# Editing an antibody Fv against BolA-like protein 3

Greasy and charged groups sit side by side at this site on arthropod BolA-like protein 3. A binder must cover a methionine and a valine while accommodating nearby lysines and an aspartate, whose charges are costly to bury without partners. Every structure and binding outcome here comes from computation, with nothing measured.

Target: MLTIVLKNFVLLFQLWRNSYHVFRSVSQITTKPETRISDILRREFPKATEIVVNDISGGCGAMFEIHLKAEEFNGLNTVKQHMKVNDVLKNEIKDMHGIRIYTQPVVPSK

Starting Fv: VH: EVQLVESGGGLVQPGGSLRLSCAASGFTVRDDLMHWVRQAPGKGLEWVAVIYAKISVTAYADSVKGRFTISADTSKNTAYLQMNSLRAEDTAVYYCARDRLNSPIGLDYWGQGTLVTVSS VL: DIQMTQSPSSLSASVGDRVTITCRASQDIGTYLAWYQQKPGKAPKLLIYSASSLHSGVPSRFSGSGSGTDFTLTISSLQPEDFATYYCQQNRNLRVTFGQGTKVEIK

This is the structural model for those sequences.
Amino acid sequence: MLTIVLKNFVLLFQLWRNSYHVFRSVSQITTKPETRISDILRREFPKATEIVVNDISGGCGAMFEIHLKAEEFNGLNTVKQHMKVNDVLKNEIKDMHGIRIYTQPVVPSK
Amino acid sequence: EVQLVESGGGLVQPGGSLRLSCAASGFTVRDDLMHWVRQAPGKGLEWVAVIYAKISVTAYADSVKGRFTISADTSKNTAYLQMNSLRAEDTAVYYCARDRLNSPIGLDYWGQGTLVTVSS
Amino acid sequence: DIQMTQSPSSLSASVGDRVTITCRASQDIGTYLAWYQQKPGKAPKLLIYSASSLHSGVPSRFSGSGSGTDFTLTISSLQPEDFATYYCQQNRNLRVTFGQGTKVEIK
């Protein structure tokens, strides 16, 4: 499924599908929101095996989608997993219009 | 050693109010979920409310929503249940219980309970 | 809310008997289920979490099984101290709910 509605958060529209994203060769020396969020998640979830942060507002920095797979989630229900992410990103979430969170525990290879 | 001690129960008239306290030691109330669970005399367990104080998340059973308020004072390591507009069916022993955020373990520590009696 | 239904509501058994208590959820809760023991005048005590994991200090005669909607607590050889009321509880979501309880009495 492309879109999952999380109990604690409501999503996002594709009103910007017609917005032409100028092919961006500009690399900002300052930390992009996606990079800053990723750095926080990496620091606070040192056992994460997947961290993906995407701006889903067409580059406006208003809405983000986060995929986080981490051993810290093993055994926890989805609510506790999302509470941990909200806790870690408390200050960043204040500045967003929306956030889509996908969390997953690490599955043993067997 | 983890300990939870409830207090503030007593006899109250219908429509009255009480505030229950759950004093915790051996862990930090701010960092975990704290629940109130009640048990009417001779009846089963009924979940009442939960708080995660660190990010101010709360939830309530439909039977108490609008009348009860769960809160925490992290400086006192204490959770509270403010009960307003009390009714006879609110008569119960009220337990507080810890639900660790970082564990699947469930409600691993409970207090001994405090009795609330709502009677004319 | 997810409703939890226990069966039976009560049972009589002798020391040494194998006792089985079932719990059914109104919707799929995966393995997000705990079992509690409560003796008269006492707070509930956690026995089993995640459907089948024994809590620290709980005797190995207690076991849990199941996933989805159907769950079982088993006491393999009932002891005098096991006469109590047992509750299942789902914790799939923030709004946890309990079964109505199963009272285990001496025959």
């Amino acid at each position: 499924m492309l879109t999952i509605v999380l109990k604690n958060f409501v999503l996002l529209f594709q009103l910007w599908r017609n917005s032409y994203h100028v092919f961006r060769s500009v690399s900002q020396i300052t930390t992009k929101p996606e990079t800053r969020i990723s750095d926080i998640l990496r620091r606070e979830f040192p056992k994460a095996t997947e961290i993906v942060v995407n701006d889903i507002s067409g580059g406006c920095g208003a809405m983000f989608e986060i995929h986080l797979k981490a051993e810290e989630f093993n055994g926890l229900n989805t609510v506790k997993q999302h509470m941990k992410v909200n806790d870690v990103l408390k200050n960043e979430i204040k500045d967003m219009h929306g956030i889509r969170i996908y969390t997953q525990p690490v599955v043993p290879s067997k | 050693e983890v300990q939870l001690v409830e207090s503030g129960g007593g006899l109250v008239q219908p429509g009255g109010s009480l505030r229950l306290s759950c004093a915790a030691s051996g862990f930090t109330v701010r960092d975990d979920l704290m629940h109130w669970v009640r048990q009417a005399p001779g009846k089963g367990l009924e979940w009442v409310a939960v708080i995660y104080a660190k990010i101010s998340v709360t939830a309530y059973a439909d039977s108490v929503k609008g009348r009860f308020t769960i809160s925490a004072d992290t400086s006192k390591n204490t959770a509270y249940l403010q009960m307003n507009s009390l009714r006879a069916e609110d008569t119960a022993v009220y337990y507080c219980a810890r639900d660790r955020l970082n564990s699947p373990i469930g409600l691993d520590y409970w207090g001994q309970g405090t009795l609330v009696t709502v009677s004319s | 809310d997810i409703q939890m239904t226990q069966s039976p509501s009560s049972l009589s058994a002798s020391v040494g008997d194998r006792v089985t208590i079932t719990c059914r959820a109104s919707q799929d809760i995966g393995t997000y289920l705990a079992w509690y023991q409560q003796k008269p005048g006492k707070a509930p005590k956690l026995l089993i979490y995640s459907a089948s994991s024994l809590h620290s200090g709980v005797p190995s005669r207690f076991s849990g099984s199941g996933s989805g909607t159907d769950f079982t607590l088993t006491i393999s050889s009932l002891q005098p101290e096991d006469f109590a009321t047992y509750y299942c509880q789902q914790n799939r979501n923030l709004r946890v709910t309990f079964g109505q309880g199963t009272k285990v009495e001496i025959k």

Numbering runs sequentially along each chain. Binder residues are marked VH or VL, and unmarked residues are the target's. Each variant is built on the incumbent, the best design so far.

Variant 1. At a first pass, VH Val57→Leu/VL Leu94→Lys seems to hurt predicted binding. Both original side chains lie against Met83, and VL Leu94 also meets Val79. The variant cannot be placed reliably, but extra bulk or a new charge may suit this nonpolar patch poorly.

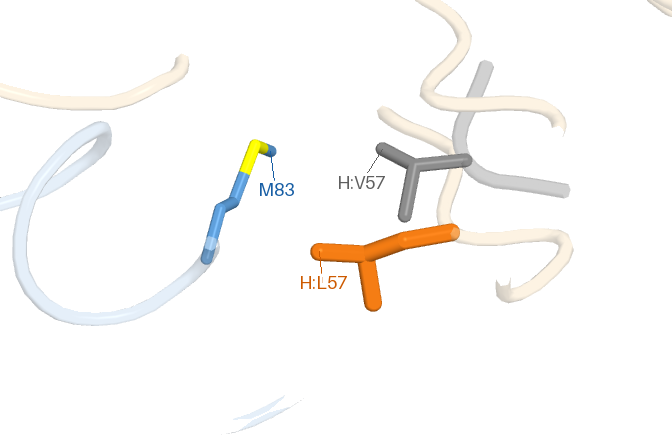
VH Val57→Leu beside target Met83, with the old side chain gray, the new one orange and the target blue. The close-ups each come from a single predicted structure, whose polar contacts are dashed; the text goes by what most predictions agree on, which may be fewer bonds.

Variant 2. The computed binding call for VL Tyr32→Leu/VL Leu94→Trp is a loss. VL Tyr32, in CDR-L1, rests on Leu76 and Asn77 and hydrogen-bonds to the Leu76 backbone. Leucine lacks its ring and hydroxyl, while tryptophan may crowd Val79 and Met83. The new contacts are too uncertain to check either idea.

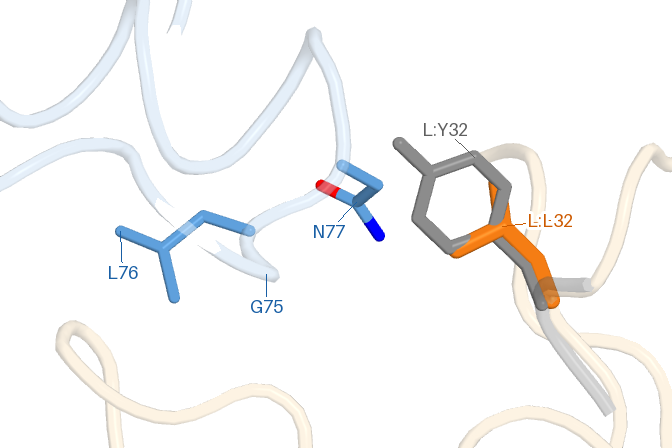
VL Tyr32→Leu, laid onto the earlier pose, near target Gly75, Leu76 and Asn77.

Variant 3. Next to the incumbent, VH Asp99→Thr/VL Arg92→Tyr is predicted to bind far worse. VH Asp99, in CDR-H3, forms a salt bridge with Lys80, whereas VL Arg92 only grazes Asn77. No dependable complex emerges, but neutral threonine cannot balance the lysine's charge, making it the likelier cause.

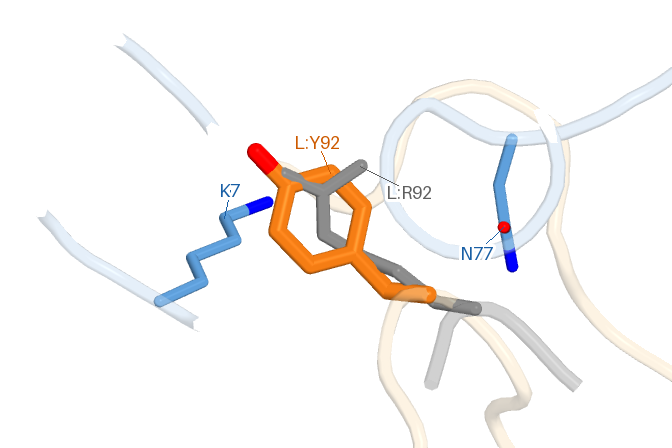
VL Arg92→Tyr with target Lys7 and Asn77.

Variant 4. In this binder, VH Lys54→Gln/VH Asn102→Glu reduces modelled binding. VH Lys54 makes a salt bridge with Asp87, and VH Asn102 hydrogen-bonds to Lys84. Glutamine gives up the charge pair. Glutamate could in principle form another with Lys84, but the model leaves its placement unresolved.

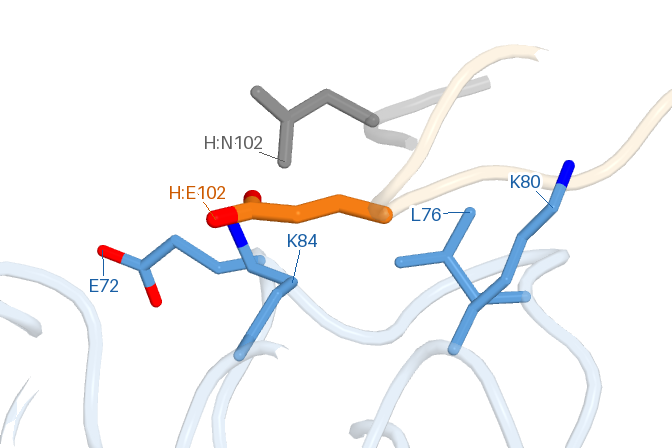
VH Asn102→Glu, laid onto the earlier pose, among target Glu72, Leu76, Lys80 and Lys84.

Variant 5. What VL Tyr32→Asn/VL Arg95→Ser produces is weaker predicted binding. VL Arg95 has no consistent target contact, so suspicion falls on losing the tyrosine ring from Leu76 and Asn77. Without a trustworthy structure, an indirect effect on CDR-L3 remains possible too.

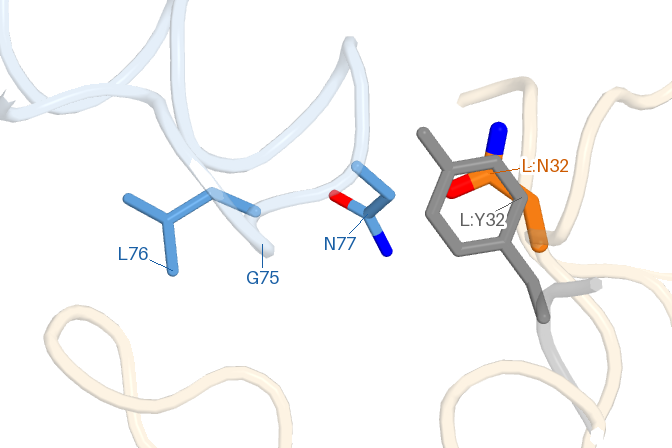
VL Tyr32→Asn beside target Gly75, Leu76 and Asn77.

Variant 6. On a quick look, VH Leu101→Ile/VL Leu94→Gln seems neutral for predicted binding. VH Leu101 lies across Lys80, Met83 and Lys84, and isoleucine retains Lys80 and Met83. Glutamine keeps Val79 but loses Met83. Side chains of similar size apparently preserve enough packing, though neither edit is carried forward.

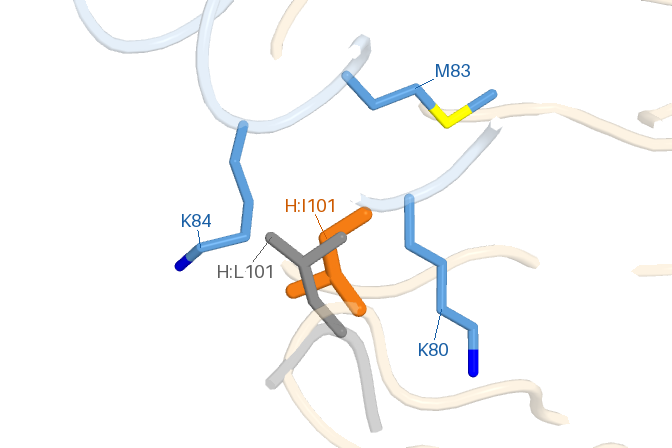
VH Leu101→Ile with target Lys80, Met83 and Lys84.

Variant 7. The modelled call for VH Tyr52→Ile/VH Ser103→Val is a loss of binding. VH Tyr52 covers Met83, and VH Ser103 makes a backbone hydrogen bond to Lys80. Aromatic rings pair well with methionine sulfur, and branched valine might strain the loop. Either could matter, as the variant's docking is uncertain.

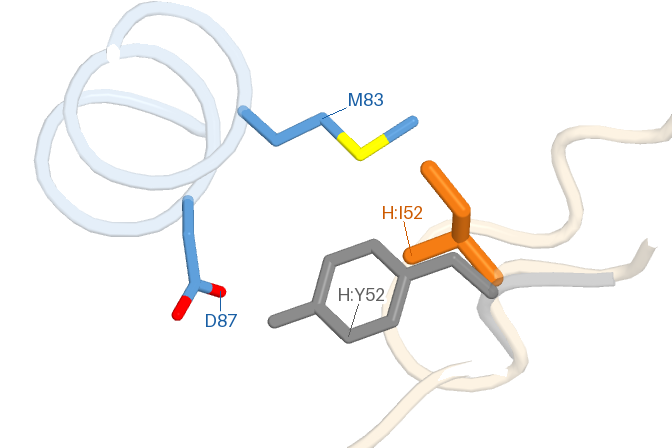
VH Tyr52→Ile, laid onto the earlier pose, near target Met83 and Asp87.

Variant 8. Compared with the incumbent, VH Ile55→Val/VH Asn102→Gly is expected to bind worse. VH Ile55 only brushes Met83, Asn86 and Asp87. Glycine removes the side chain facing Lys84 and may loosen CDR-H3, although no reliable pose is available to confirm this.

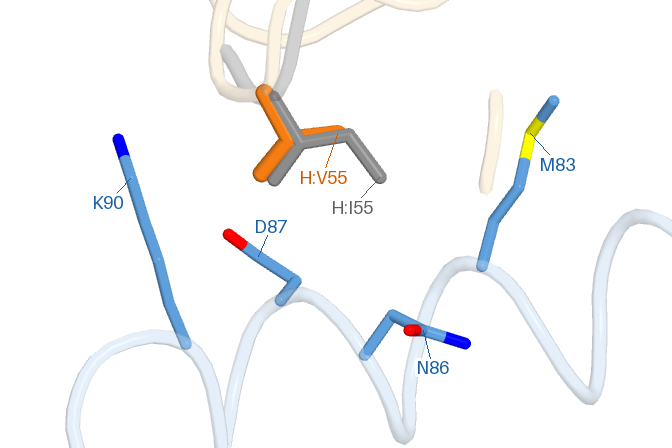
VH Ile55→Val, laid onto the earlier pose, near target Met83, Asn86, Asp87 and Lys90.

Variant 9. In this Fv, VH Arg30→Lys/VL Tyr32→His boosts predicted binding. VH Arg30 holds a positive charge near Lys90, while its replacement makes no lasting contact. Histidine stays against Asn77 but gives up the packing and hydrogen bond with Leu76. Eased repulsion may help, and histidine keeps a flat ring that leucine and asparagine lack. Both edits enter the new incumbent.

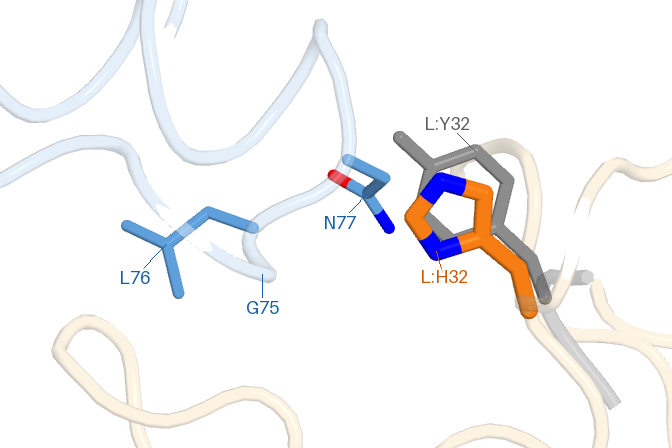
VL Tyr32→His beside target Gly75, Leu76 and Asn77.

Variant 10. What VH Leu33→Phe/VH Asp99→Arg yields is much weaker computed binding. Arginine replaces the acidic partner of Lys80 with a like charge, and phenylalanine adds bulk where VH Leu33 meets Met83. The new arrangement is unclear, but the result echoes variant 3, again suggesting that Lys80 needs its acid.

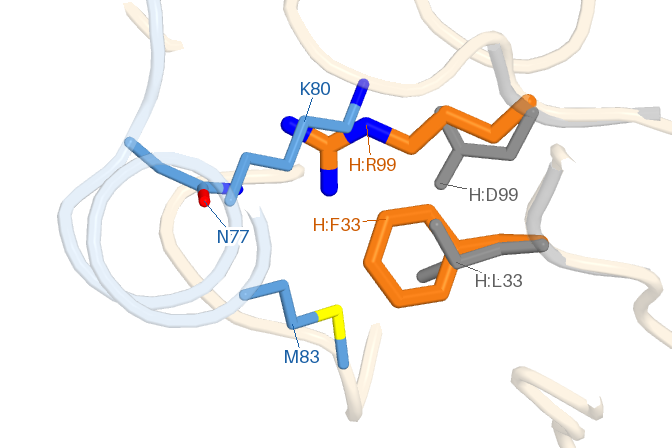
VH Leu33→Phe/VH Asp99→Arg, laid onto the earlier pose, with target Asn77, Lys80 and Met83.

Variant 11. At first glance, VH Arg100→Tyr/VL Leu94→His seems to hurt predicted binding badly. In the incumbent, VH Arg100 makes a backbone hydrogen bond to Lys80 and VL Leu94 touches Val79. Tyrosine could keep a backbone bond, so altered loop shape or a poorly fitting histidine may be responsible. The model settles on no convincing geometry.

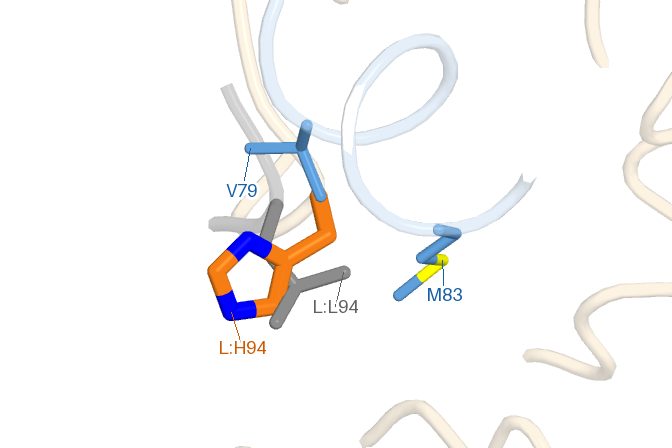
VL Leu94→His, laid onto the earlier pose, near target Val79 and Met83.

Variant 12. The computed binding call for VH Pro104→Gly/VL Arg92→Glu is a gain. Proline's packing against Gly75 gives way to glancing contact with Gly75, Leu76 and Lys80. Where arginine merely skims Asn77, glutamate forms a salt bridge with Lys110. Neighbouring Ser109 gains a backbone-to-backbone hydrogen bond with VL Thr31, plus packing and a hydrogen bond with VL His32. The charge reversal plausibly secures the target's tail, though glycine may help the fit. Both edits are kept.

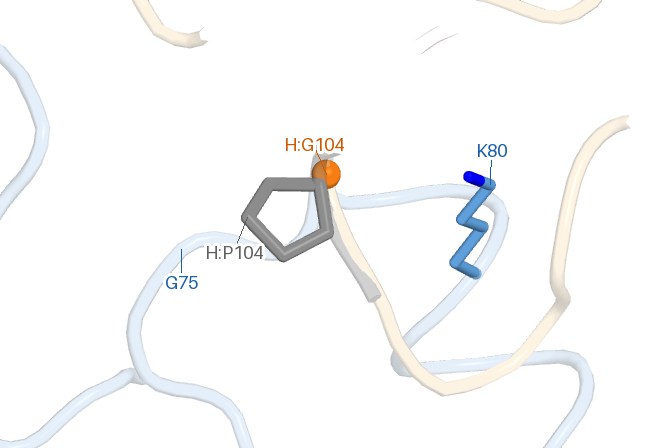
VH Pro104→Gly near target Gly75 and Lys80, with the old binder laid onto the new pose.

Variant 13. Set beside the incumbent, VH Asn102→Asp/VL Asn91→Leu is predicted to bind better. Aspartate loses the hydrogen bond to Lys84 and only grazes it and Leu76, while leucine preserves the backbone bond to Asn77. These contacts do not explain the gain. Attraction to nearby lysines is possible, although variant 4 shows that an acid here is no guarantee. This pair also carries forward.

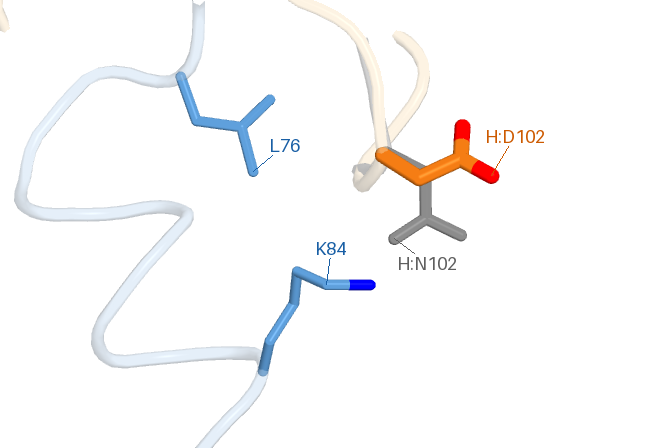
VH Asn102→Asp with target Leu76 and Lys84.

Variant 14. In this design, VH Leu101→Glu/VL Leu94→Val sharply reduces modelled binding. Glutamate gains a salt bridge with Lys84 but abandons Lys80 and Met83, and the shorter valine scarcely reaches Val79 and Met83. Asp87 trades its contacts with VH Tyr52 for a salt bridge with VH Lys54, and VL Thr31 loses Ser109. The new charge pairs apparently cannot repay the lost packing.

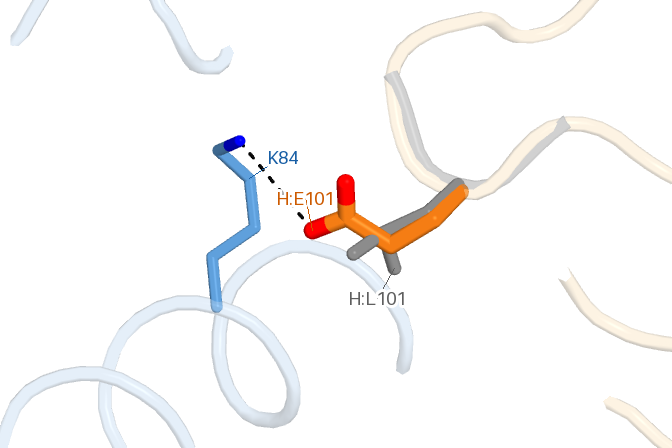
VH Leu101→Glu beside target Lys84, with the old binder laid onto the new pose.

Variant 15. What VH Asp102→Ser/VL Glu92→Trp produces is far weaker predicted binding. Serine hydrogen-bonds to Lys84, but tryptophan forfeits the Lys110 salt bridge and hardly reaches Asn77. VL Thr31 and VL His32 lose their hydrogen bonds to Ser109, and Asp87 exchanges packing against VH Tyr52 for a salt bridge with VH Lys54. This fits the idea that VL Glu92 anchors the tail, though both edits remove an acid.

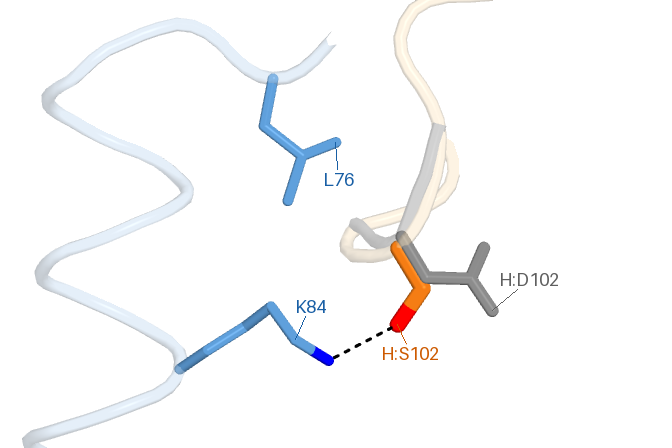
VH Asp102→Ser with target Leu76 and Lys84.

The best design overall is variant 13, predicted to bind far better than the start. It carries VH Arg30→Lys/Asn102→Asp/Pro104→Gly and VL Tyr32→His/Asn91→Leu/Arg92→Glu. These edits arrive in pairs, so none earns sole credit.

Final Fv: VH: EVQLVESGGGLVQPGGSLRLSCAASGFTVKDDLMHWVRQAPGKGLEWVAVIYAKISVTAYADSVKGRFTISADTSKNTAYLQMNSLRAEDTAVYYCARDRLDSGIGLDYWGQGTLVTVSS VL: DIQMTQSPSSLSASVGDRVTITCRASQDIGTHLAWYQQKPGKAPKLLIYSASSLHSGVPSRFSGSGSGTDFTLTISSLQPEDFATYYCQQLENLRVTFGQGTKVEIK

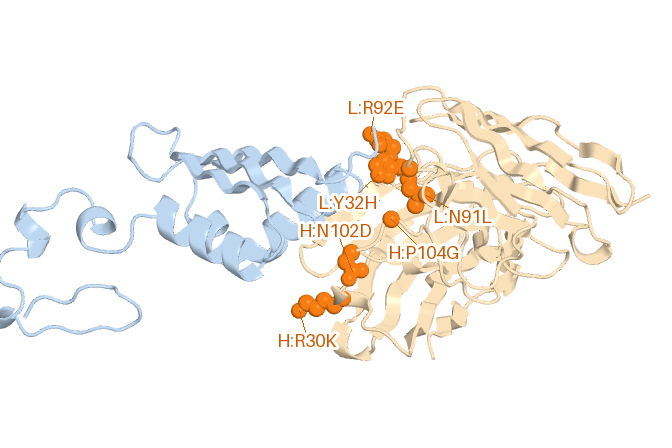
The final complex, with the target pale blue, the binder pale orange and the side chains that differ from the start as orange spheres.

Against this target, the predictions favor hydrophobic cover for Met83 from VH Leu33, Tyr52, Val57 and Leu101, with VL Leu94 extending it to Val79. They favor acids at VH 99 for Lys80 and at VL 92 for Lys110. They also favor rings that can hydrogen-bond: VH Tyr52 at Asp87 and VL His32 at Ser109. Backbone bonds to Lys80, Asn77 and Ser109 complete the interface, so loop shape probably matters as well.

The predictions argue against removing those acids, losing the ring at VL 32, or placing a charged, aromatic or shorter side chain at VL 94. They also discourage trading the broad packing of VH Leu101 for a salt bridge.